Target, a CO dehydrogenase flavoprotein C-terminal domain-containing protein from a Desulfobacteraceae bacterium: MQQTEVLTQIKIPKMVPHTGMAFQKIGRVAQDIAVANAAALLVMDKKVCRKCVLAVGAVAPVPLRLKNIEKFIEGEEISPGLLDKVGNMVQEEVSPITDVRSTKEYRRMVIGVLVKRAIKQALSSLD

Starting design, a 63-residue minibinder: FHVGREHIEQLRLIAMLMEGYMEAINLEFTLRNENTGEERVVIERFTRRELLRFIERAERELQ

Here is the predicted structure of the unmutated complex.
């Protein structure tokens, strides 16, 4: 009997308290290389971000940790104003290229949006 | 089971998030049988090292 199974979804079940994680992606087709993707992990102490880990893909030669932005966020309350600054900082730190999937200009713009979305979604998972 | 390139990319980001913060993570995989359309859920636990090995295997099989 032949059975072939395909992975269709990855979820991260139950994190420790005060820890959220999220992923955001934009791509042309579901199982192909993303135009841009982002992941965030946050450890919160009430409203203050105690630990922030940010990673981005398809916007640099290799997947990139955004360590400067992580340090900018750590110790702060995450507000809409802070997230706007983070979005701009992300665009400055990446080195996207133009290829058949997208332009470097589009990738630079959208990765700022994706990182903000990933942070917001990680915060929402704490509830 | 087969892992597509989109999920390999996601798993690589997960491995990056683990670096320096957590030693192991539980991942919930939804698997679809291509013949019947039935889905099932499995929970797999990975250290970062195990996850990287899983990704490498999945990349080789993607050929």
């Amino acid at each position: 009997m032949q059975q072939t199974e395909v992975l269709t979804q990855i979820k991260i079940p139950k994190m420790v308290p005060h820890t959220g994680m999220a992923f955001q992606k934009i791509g042309r087709v579901a199982q192909d290389i993303a135009v841009a993707n982002a992941a965030a992990l946050l450890v919160m102490d009430k409203k203050v971000c105690r630990k922030c880990v940010l990673a981005v893909g398809a916007v640099a030669p290799v997947p990139l940790r955004l360590k400067n932005i992580e340090k900018f966020i750590e110790g702060e309350e995450i507000s809409p104003g802070l997230l706007d600054k983070v979005g701009n900082m992300v665009q400055e730190e990446v080195s996207p290229i133009t290829d058949v999937r997208s332009t470097k200009e589009y990738r630079r713009m959208v990765i700022g949006v994706l990182v903000k979305r990933a942070i917001k979604q990680a915060l929402s998972s704490l509830d | 089971f087969h892992v597509g390139r989109e999920h390999i990319e996601q798993l690589r980001l997960i491995a990056m998030l683990m670096e320096g913060y957590m030693e192991a993570i539980n991942l919930e995989f939804t698997l679809r049988n291509e013949n019947t359309g039935e889905e099932r859920v499995v929970i797999e636990r990975f250290t970062r090292r195990e996850l990287l090995r899983f990704i490498e295997r999945a990349e080789r099989e993607l050929q």

The site has two adjoining parts. The target strand running from Glu5 to Lys11 pairs with the binder's first strand. Beside it, the binder's helix lies across a largely nonpolar sheet face that includes target Met21, Phe23, Ala39, Val53 and Ala55, bordered by Lys25 and the loop around Gln31.

All structures here are computed, and every effect on binding is a judgement from a model's scoring of the interface, not a measurement. Each round mutates a binder residue in the reference, the best design so far, which is initially the starting design.

## Round 1: Leu11Phe

Leu11, on the helix, rests against target Ile10. With phenylalanine there, the design scores level with the reference, which is retained. The ring keeps Ile10 and also reaches target Leu7, so a larger nonpolar group seems to fit without adding much.

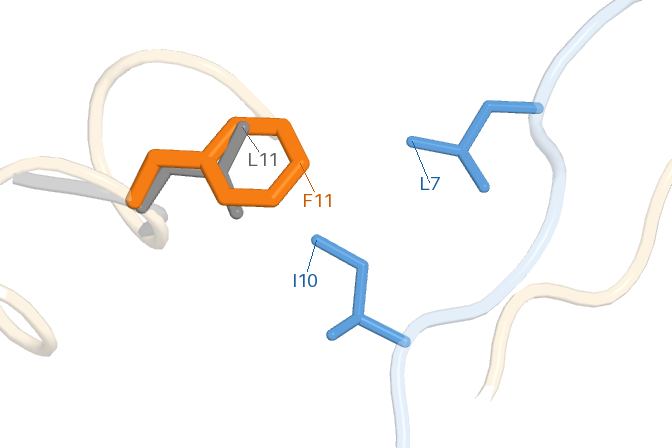
Leu11Phe beside target Leu7 and Ile10, with the old side chain in gray, the new one in orange and target residues in blue. These views use one predicted model apiece and draw its polar contacts as dashes; some don't hold up in repeat predictions, and the text doesn't count them.

## Round 2: Leu17Tyr

Leu17 extends from the helix toward target Met21, Ala39 and Val53. The tyrosine variant scores below the reference and is dropped. It loses Ala39, while binder Gln10 leaves target Phe23 and binder Leu13 leaves target Asn37. The rigid ring probably fits this hollow poorly and unsettles the helix.

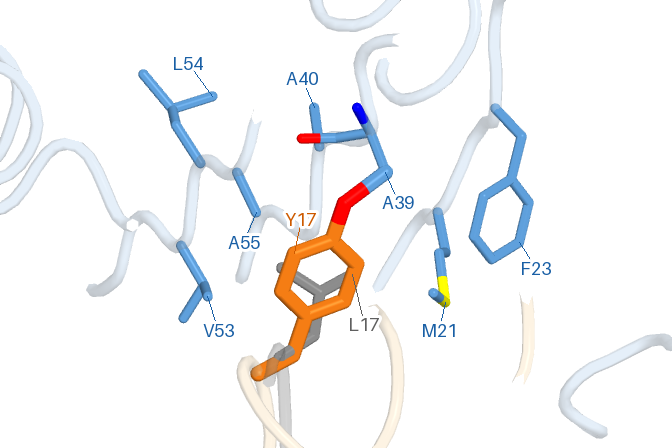
Leu17Tyr among target residues including Met21, Ala39 and Val53.

## Round 3: Leu31Ala

Leu31, in the first strand, touches target Glu5 and Leu7. Trimming it to alanine leaves the score essentially unchanged, and leucine stays. Ala31 retains only Glu5, and binder Glu9 gains a hydrogen bond to target Asn37. Leucine's contact with Leu7 appears dispensable.

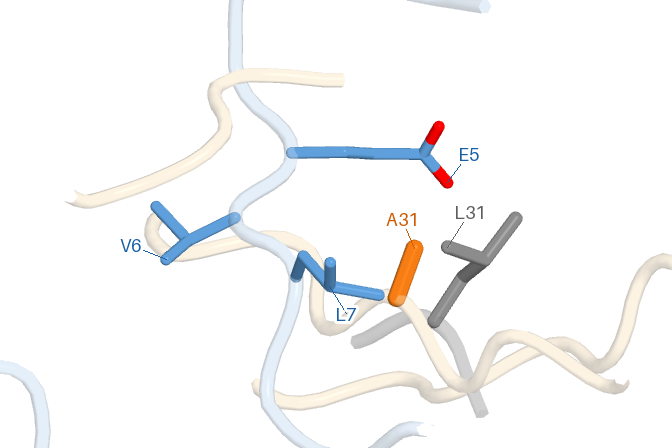
Leu31Ala next to target Glu5, Val6 and Leu7.

## Round 4: His7Asn

His7, early in the helix, meets target Leu7, Thr8 and Ile10. Asparagine scores on a par with the reference and is not adopted. It touches only Leu7, which suggests that a small neutral residue is enough here.

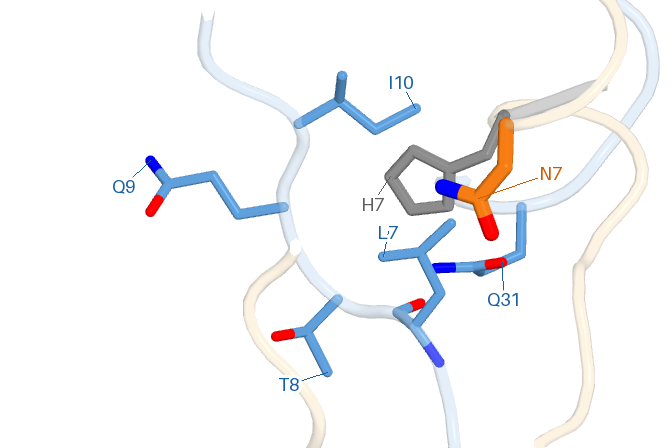
His7Asn near target Leu7, Thr8 and Ile10.

## Round 5: Asn35Gln

The loop residue Asn35 only grazes target Gln3 and Thr4. The mutant scores much like the reference, which stands. Gln35 settles against Gln3, but a polar contact at the rim probably counts for little.

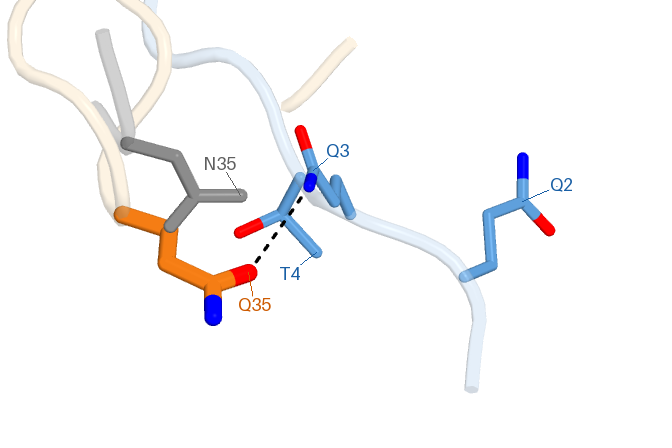
Asn35Gln alongside target Gln2, Gln3 and Thr4.

## Round 6: Arg5Asp

Arg5, at the start of the helix, lies against target Ile33. Reversing its charge makes no appreciable difference to the score, and arginine remains. Asp5 still touches Ile33, so this contact seems indifferent to charge.

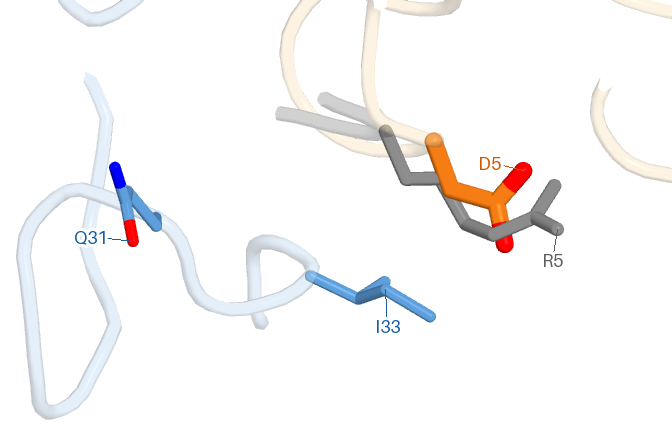
Arg5Asp with target Gln31 and Ile33.

## Round 7: Tyr21Met

Tyr21, in the loop after the helix, contacts target Leu41, Val43 and Lys51. The methionine variant scores far above the reference and replaces it. The new side chain keeps Lys51 and exchanges Leu41 and Val43 for Val53. A flexible nonpolar chain may follow this part of the sheet better than a rigid ring with a hydroxyl, although the contacts alone do not explain so large a gain.

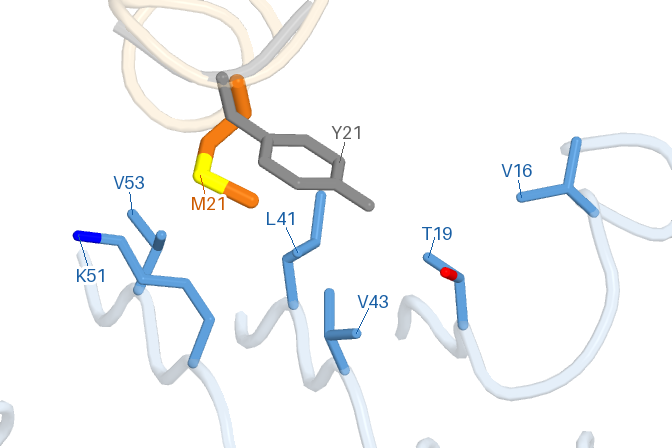
Tyr21Met near target Leu41, Val43, Lys51 and Val53.

## Round 8: Glu6Phe

Glu6, on the helix, forms a salt bridge with target Lys25 and a hydrogen bond to the backbone of target Gln31. Phenylalanine scores below the reference and is discarded. It touches both residues but can make neither polar bond, the likely cause of the decline.

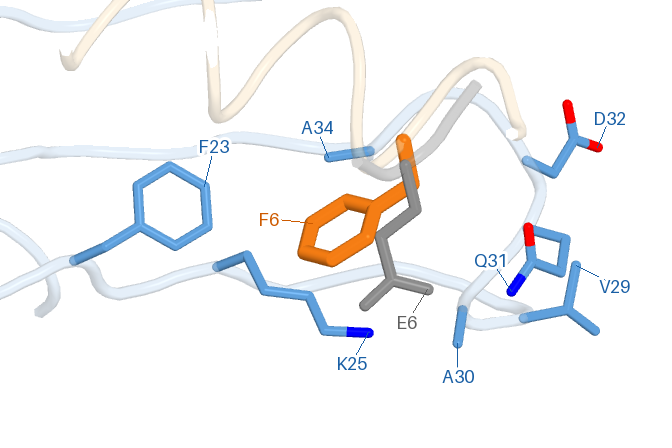
Glu6Phe beside target Lys25 and the loop containing Gln31.

## Round 9: Met22Tyr

The loop residue Met22 leans on target Met15. With tyrosine, the design scores below the reference, so methionine stays. Tyr22 adds target Leu41, but its neighbours shift: binder Leu17 trades target Ala40 for Phe23, and binder Ile25 trades target Met21 for Ile12. The ring may disturb more packing than it supplies.

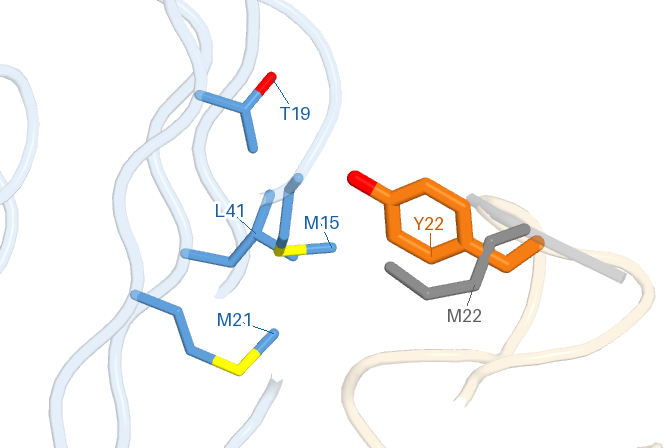
Met22Tyr among target Met15, Thr19, Met21 and Leu41.

## Round 10: Leu13Phe

Leu13 sits mid-helix against target Phe23, Asn37, Ala38, Ala39, Ala55 and Val56. This mutation scores far below the reference and is rejected. Phe13 loses Ala38, and binder Ile25 again moves from target Met21 to Ile12. The contacts change only modestly, but a shallow pocket lined with alanines plausibly has too little room for a ring.

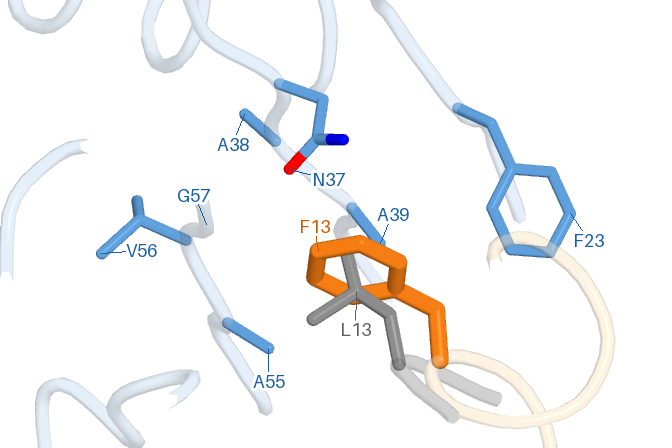
Leu13Phe in the pocket around target Phe23, Asn37, Ala39 and Ala55.

## Round 11: His7Tyr

His7 still contacts target Leu7, Thr8 and Ile10. Tyrosine scores about even with the reference and is not kept. It adds target Gln9 and a hydrogen bond to the Thr8 backbone, and binder Thr30 gains a hydrogen bond to that same Gln9. Taken with the asparagine result, this suggests that the extent of contact here matters little.

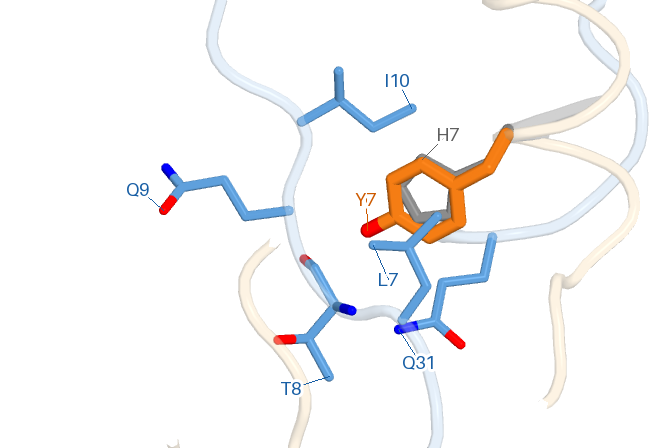
His7Tyr along target Leu7, Thr8, Gln9 and Ile10.

## Round 12: Glu9Gln

Glu9, on the helix, touches target Ile33 and hydrogen-bonds to target Asn37 and the Ala34 backbone. The glutamine variant scores above the reference and takes its place. It keeps Ile33 and Ala34 but lacks the Asn37 bond, while binder Arg40 gains contact with target Glu5. A neutral amide may be cheaper to bury than a carboxylate, especially near target Asp32.

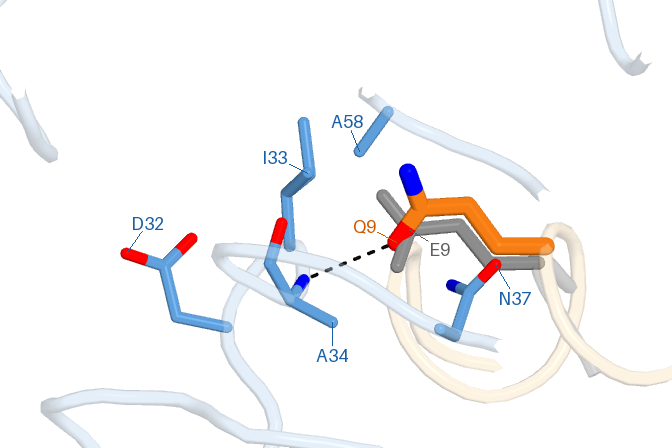
Glu9Gln near target Asp32, Ile33, Ala34 and Asn37.

## Round 13: Leu17Ile

Leu17 now contacts target Met21, Ala39, Ala40, Leu41, Val53 and Leu54. Its isomer scores below the reference, and leucine is retained. Ile17 exchanges Leu54 for Ala55. Since tyrosine also falls short, the hollow seems to select for leucine's shape, and isoleucine's branch near the backbone is also less suited to a helix.

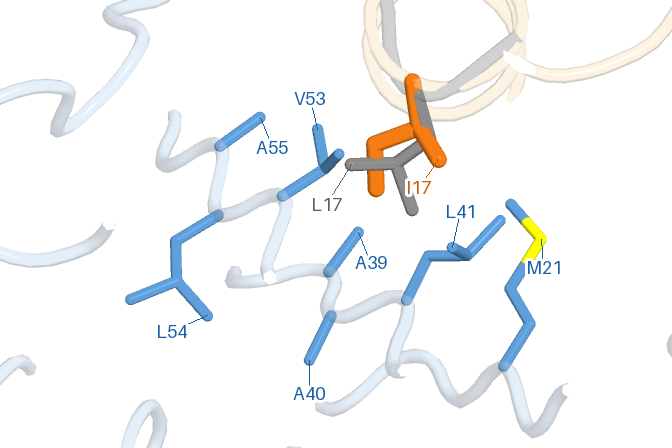
Leu17Ile against target Met21, Ala39, Val53, Leu54 and Ala55.

## Round 14: Leu11Lys

Leu11 has target Ile10 as its partner. The lysine variant scores far below the reference and is set aside. Lys11 still touches Ile10 and binder Arg12 reaches target Pro63, but binder Glu6 loses its bond to the target's Gln31 backbone. Because phenylalanine is tolerated, the likely problem is a charge placed against a nonpolar surface.

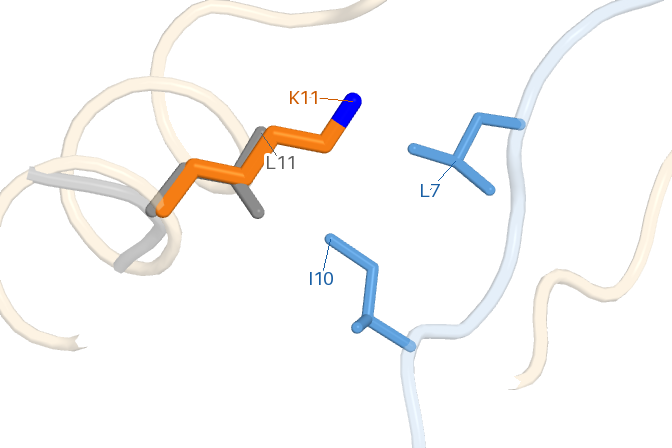
Leu11Lys facing target Leu7 and Ile10.

## Round 15: Arg32Gln

Arg32, in the first strand, pairs through its backbone with target Val6 and rests on target Thr8. Glutamine scores the same as the reference, or nearly so, and arginine stays. Both interactions persist, as expected if this position works mainly through its backbone.

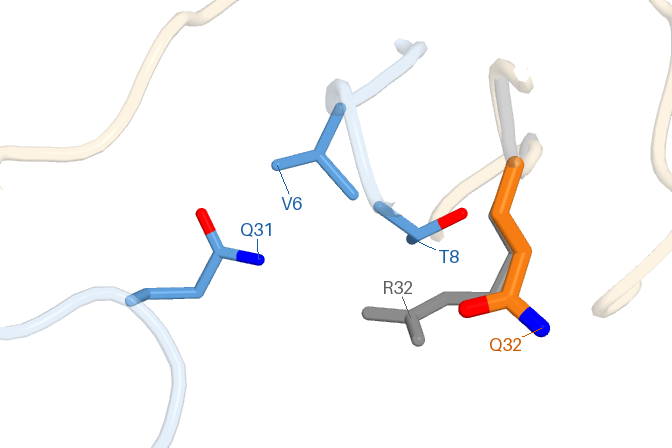
Arg32Gln with target Val6, Thr8 and Gln31.

## Round 16: His7Glu

His7 lies against target Leu7, Thr8 and Ile10. With glutamate, the design scores far below the reference, so histidine is kept. Glu7 loses Thr8, binder Gln9 leaves target Ile33, and binder Leu17 leaves target Leu54. Asparagine also loses Thr8 without penalty, so the likelier cause is an unpaired negative charge beside Leu7 and Ile10.

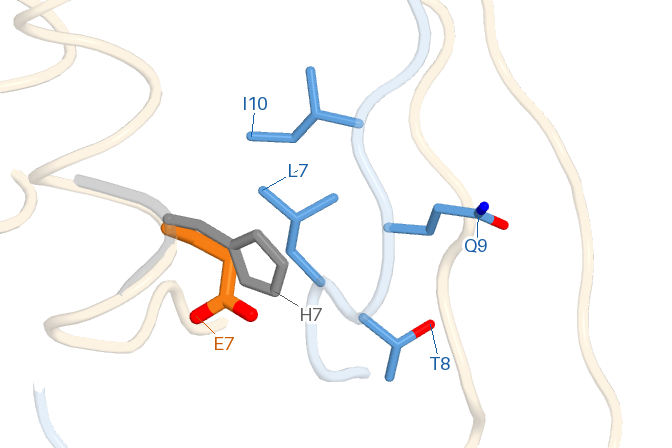
His7Glu next to target Leu7, Thr8, Gln9 and Ile10.

## Round 17: Ile14Met

The helix residue Ile14 makes only glancing contact with target Ile10 and Ile12. Methionine scores below the reference and is not carried forward. It packs more fully against both residues, so the contacts leave the decline unexplained.

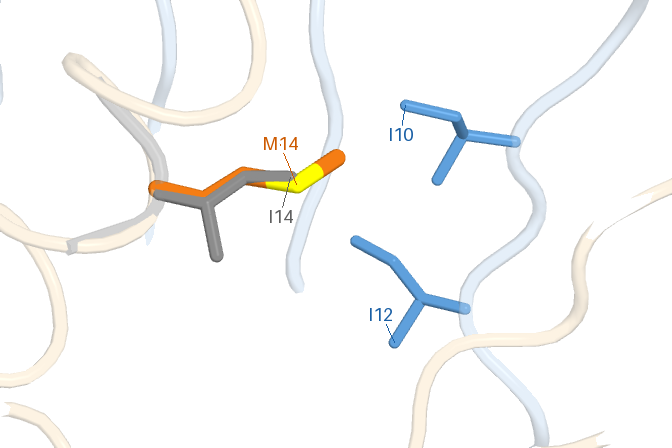
Ile14Met beside target Ile10 and Ile12.

## Round 18: Asn33Phe

Asn33, at the end of the first strand, just brushes target Thr4 and Glu5. The mutant scores below the reference, which stands. Phe33 lies against target Gln3 and Glu5, and binder Arg40 loses its packing on Glu5. The ring may crowd a polar edge that offers it little nonpolar surface.

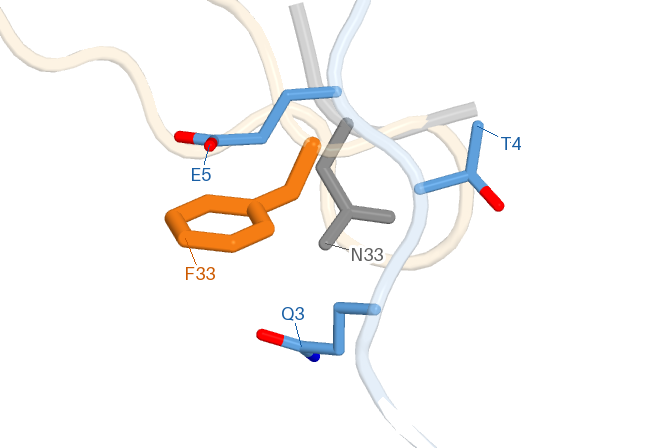
Asn33Phe near target Gln3, Thr4 and Glu5.

## Round 19: Leu31Phe

Leu31 touches target Glu5 and Leu7. Phenylalanine scores above the reference and is adopted. It has the same partners, but binder Gly4 gains a backbone hydrogen bond to target Gln31, binder Gln9 bonds to target Asn37, and binder Met22 reaches target Leu41. Binder Phe1 and Thr30 lose packing on target Leu7 and Gln9, respectively. As alanine is neutral here, the ring may help by seating the binder in a way that neither smaller residue does.

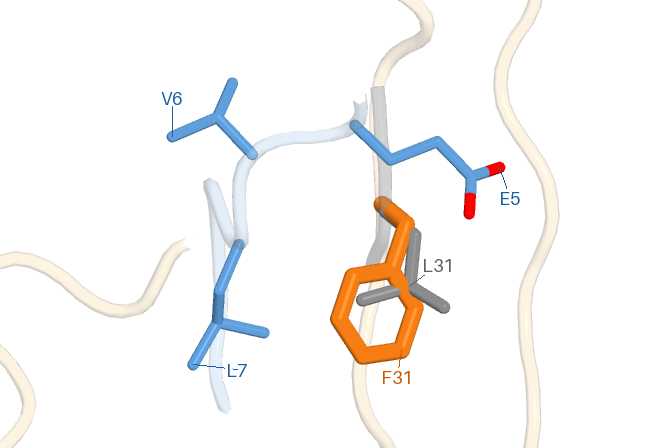
Leu31Phe against target Glu5, Val6 and Leu7.

## The design and its interface

The best design carries Glu9Gln, Tyr21Met and Leu31Phe: FHVGREHIQQLRLIAMLMEGMMEAINLEFTFRNENTGEERVVIERFTRRELLRFIERAERELQ

It scores far above the starting design, and its interface is predicted with confidence.

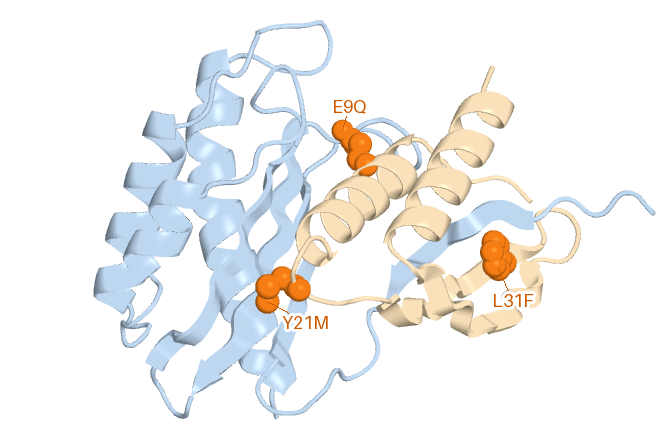
The final complex, with the target in pale blue, the binder in pale orange and side chains that differ from the start as orange spheres.

The predictions favor a binder that pairs its backbone with the target's Thr4 to Lys11 stretch and sets closely fitting nonpolar side chains on the sheet. Binder positions 13 and 17 anchor the helix and do best with leucine, while methionine is preferred to tyrosine at 21 and 22. Position 11 takes leucine or phenylalanine against target Ile10, position 14 prefers isoleucine to methionine, and position 31 favors phenylalanine over target Leu7.

On the polar side, the predictions favor binder Glu6 paired with target Lys25 and a neutral glutamine at position 9. Positions 5, 32 and 35 tolerate the polar substitutions tried, and position 7 accepts neutral residues of different sizes. The changes expected to weaken binding are aromatic rings at 6, 13, 17, 22 or 33, isoleucine at 17, and a charge beside target Leu7 and Ile10, whether glutamate at 7 or lysine at 11.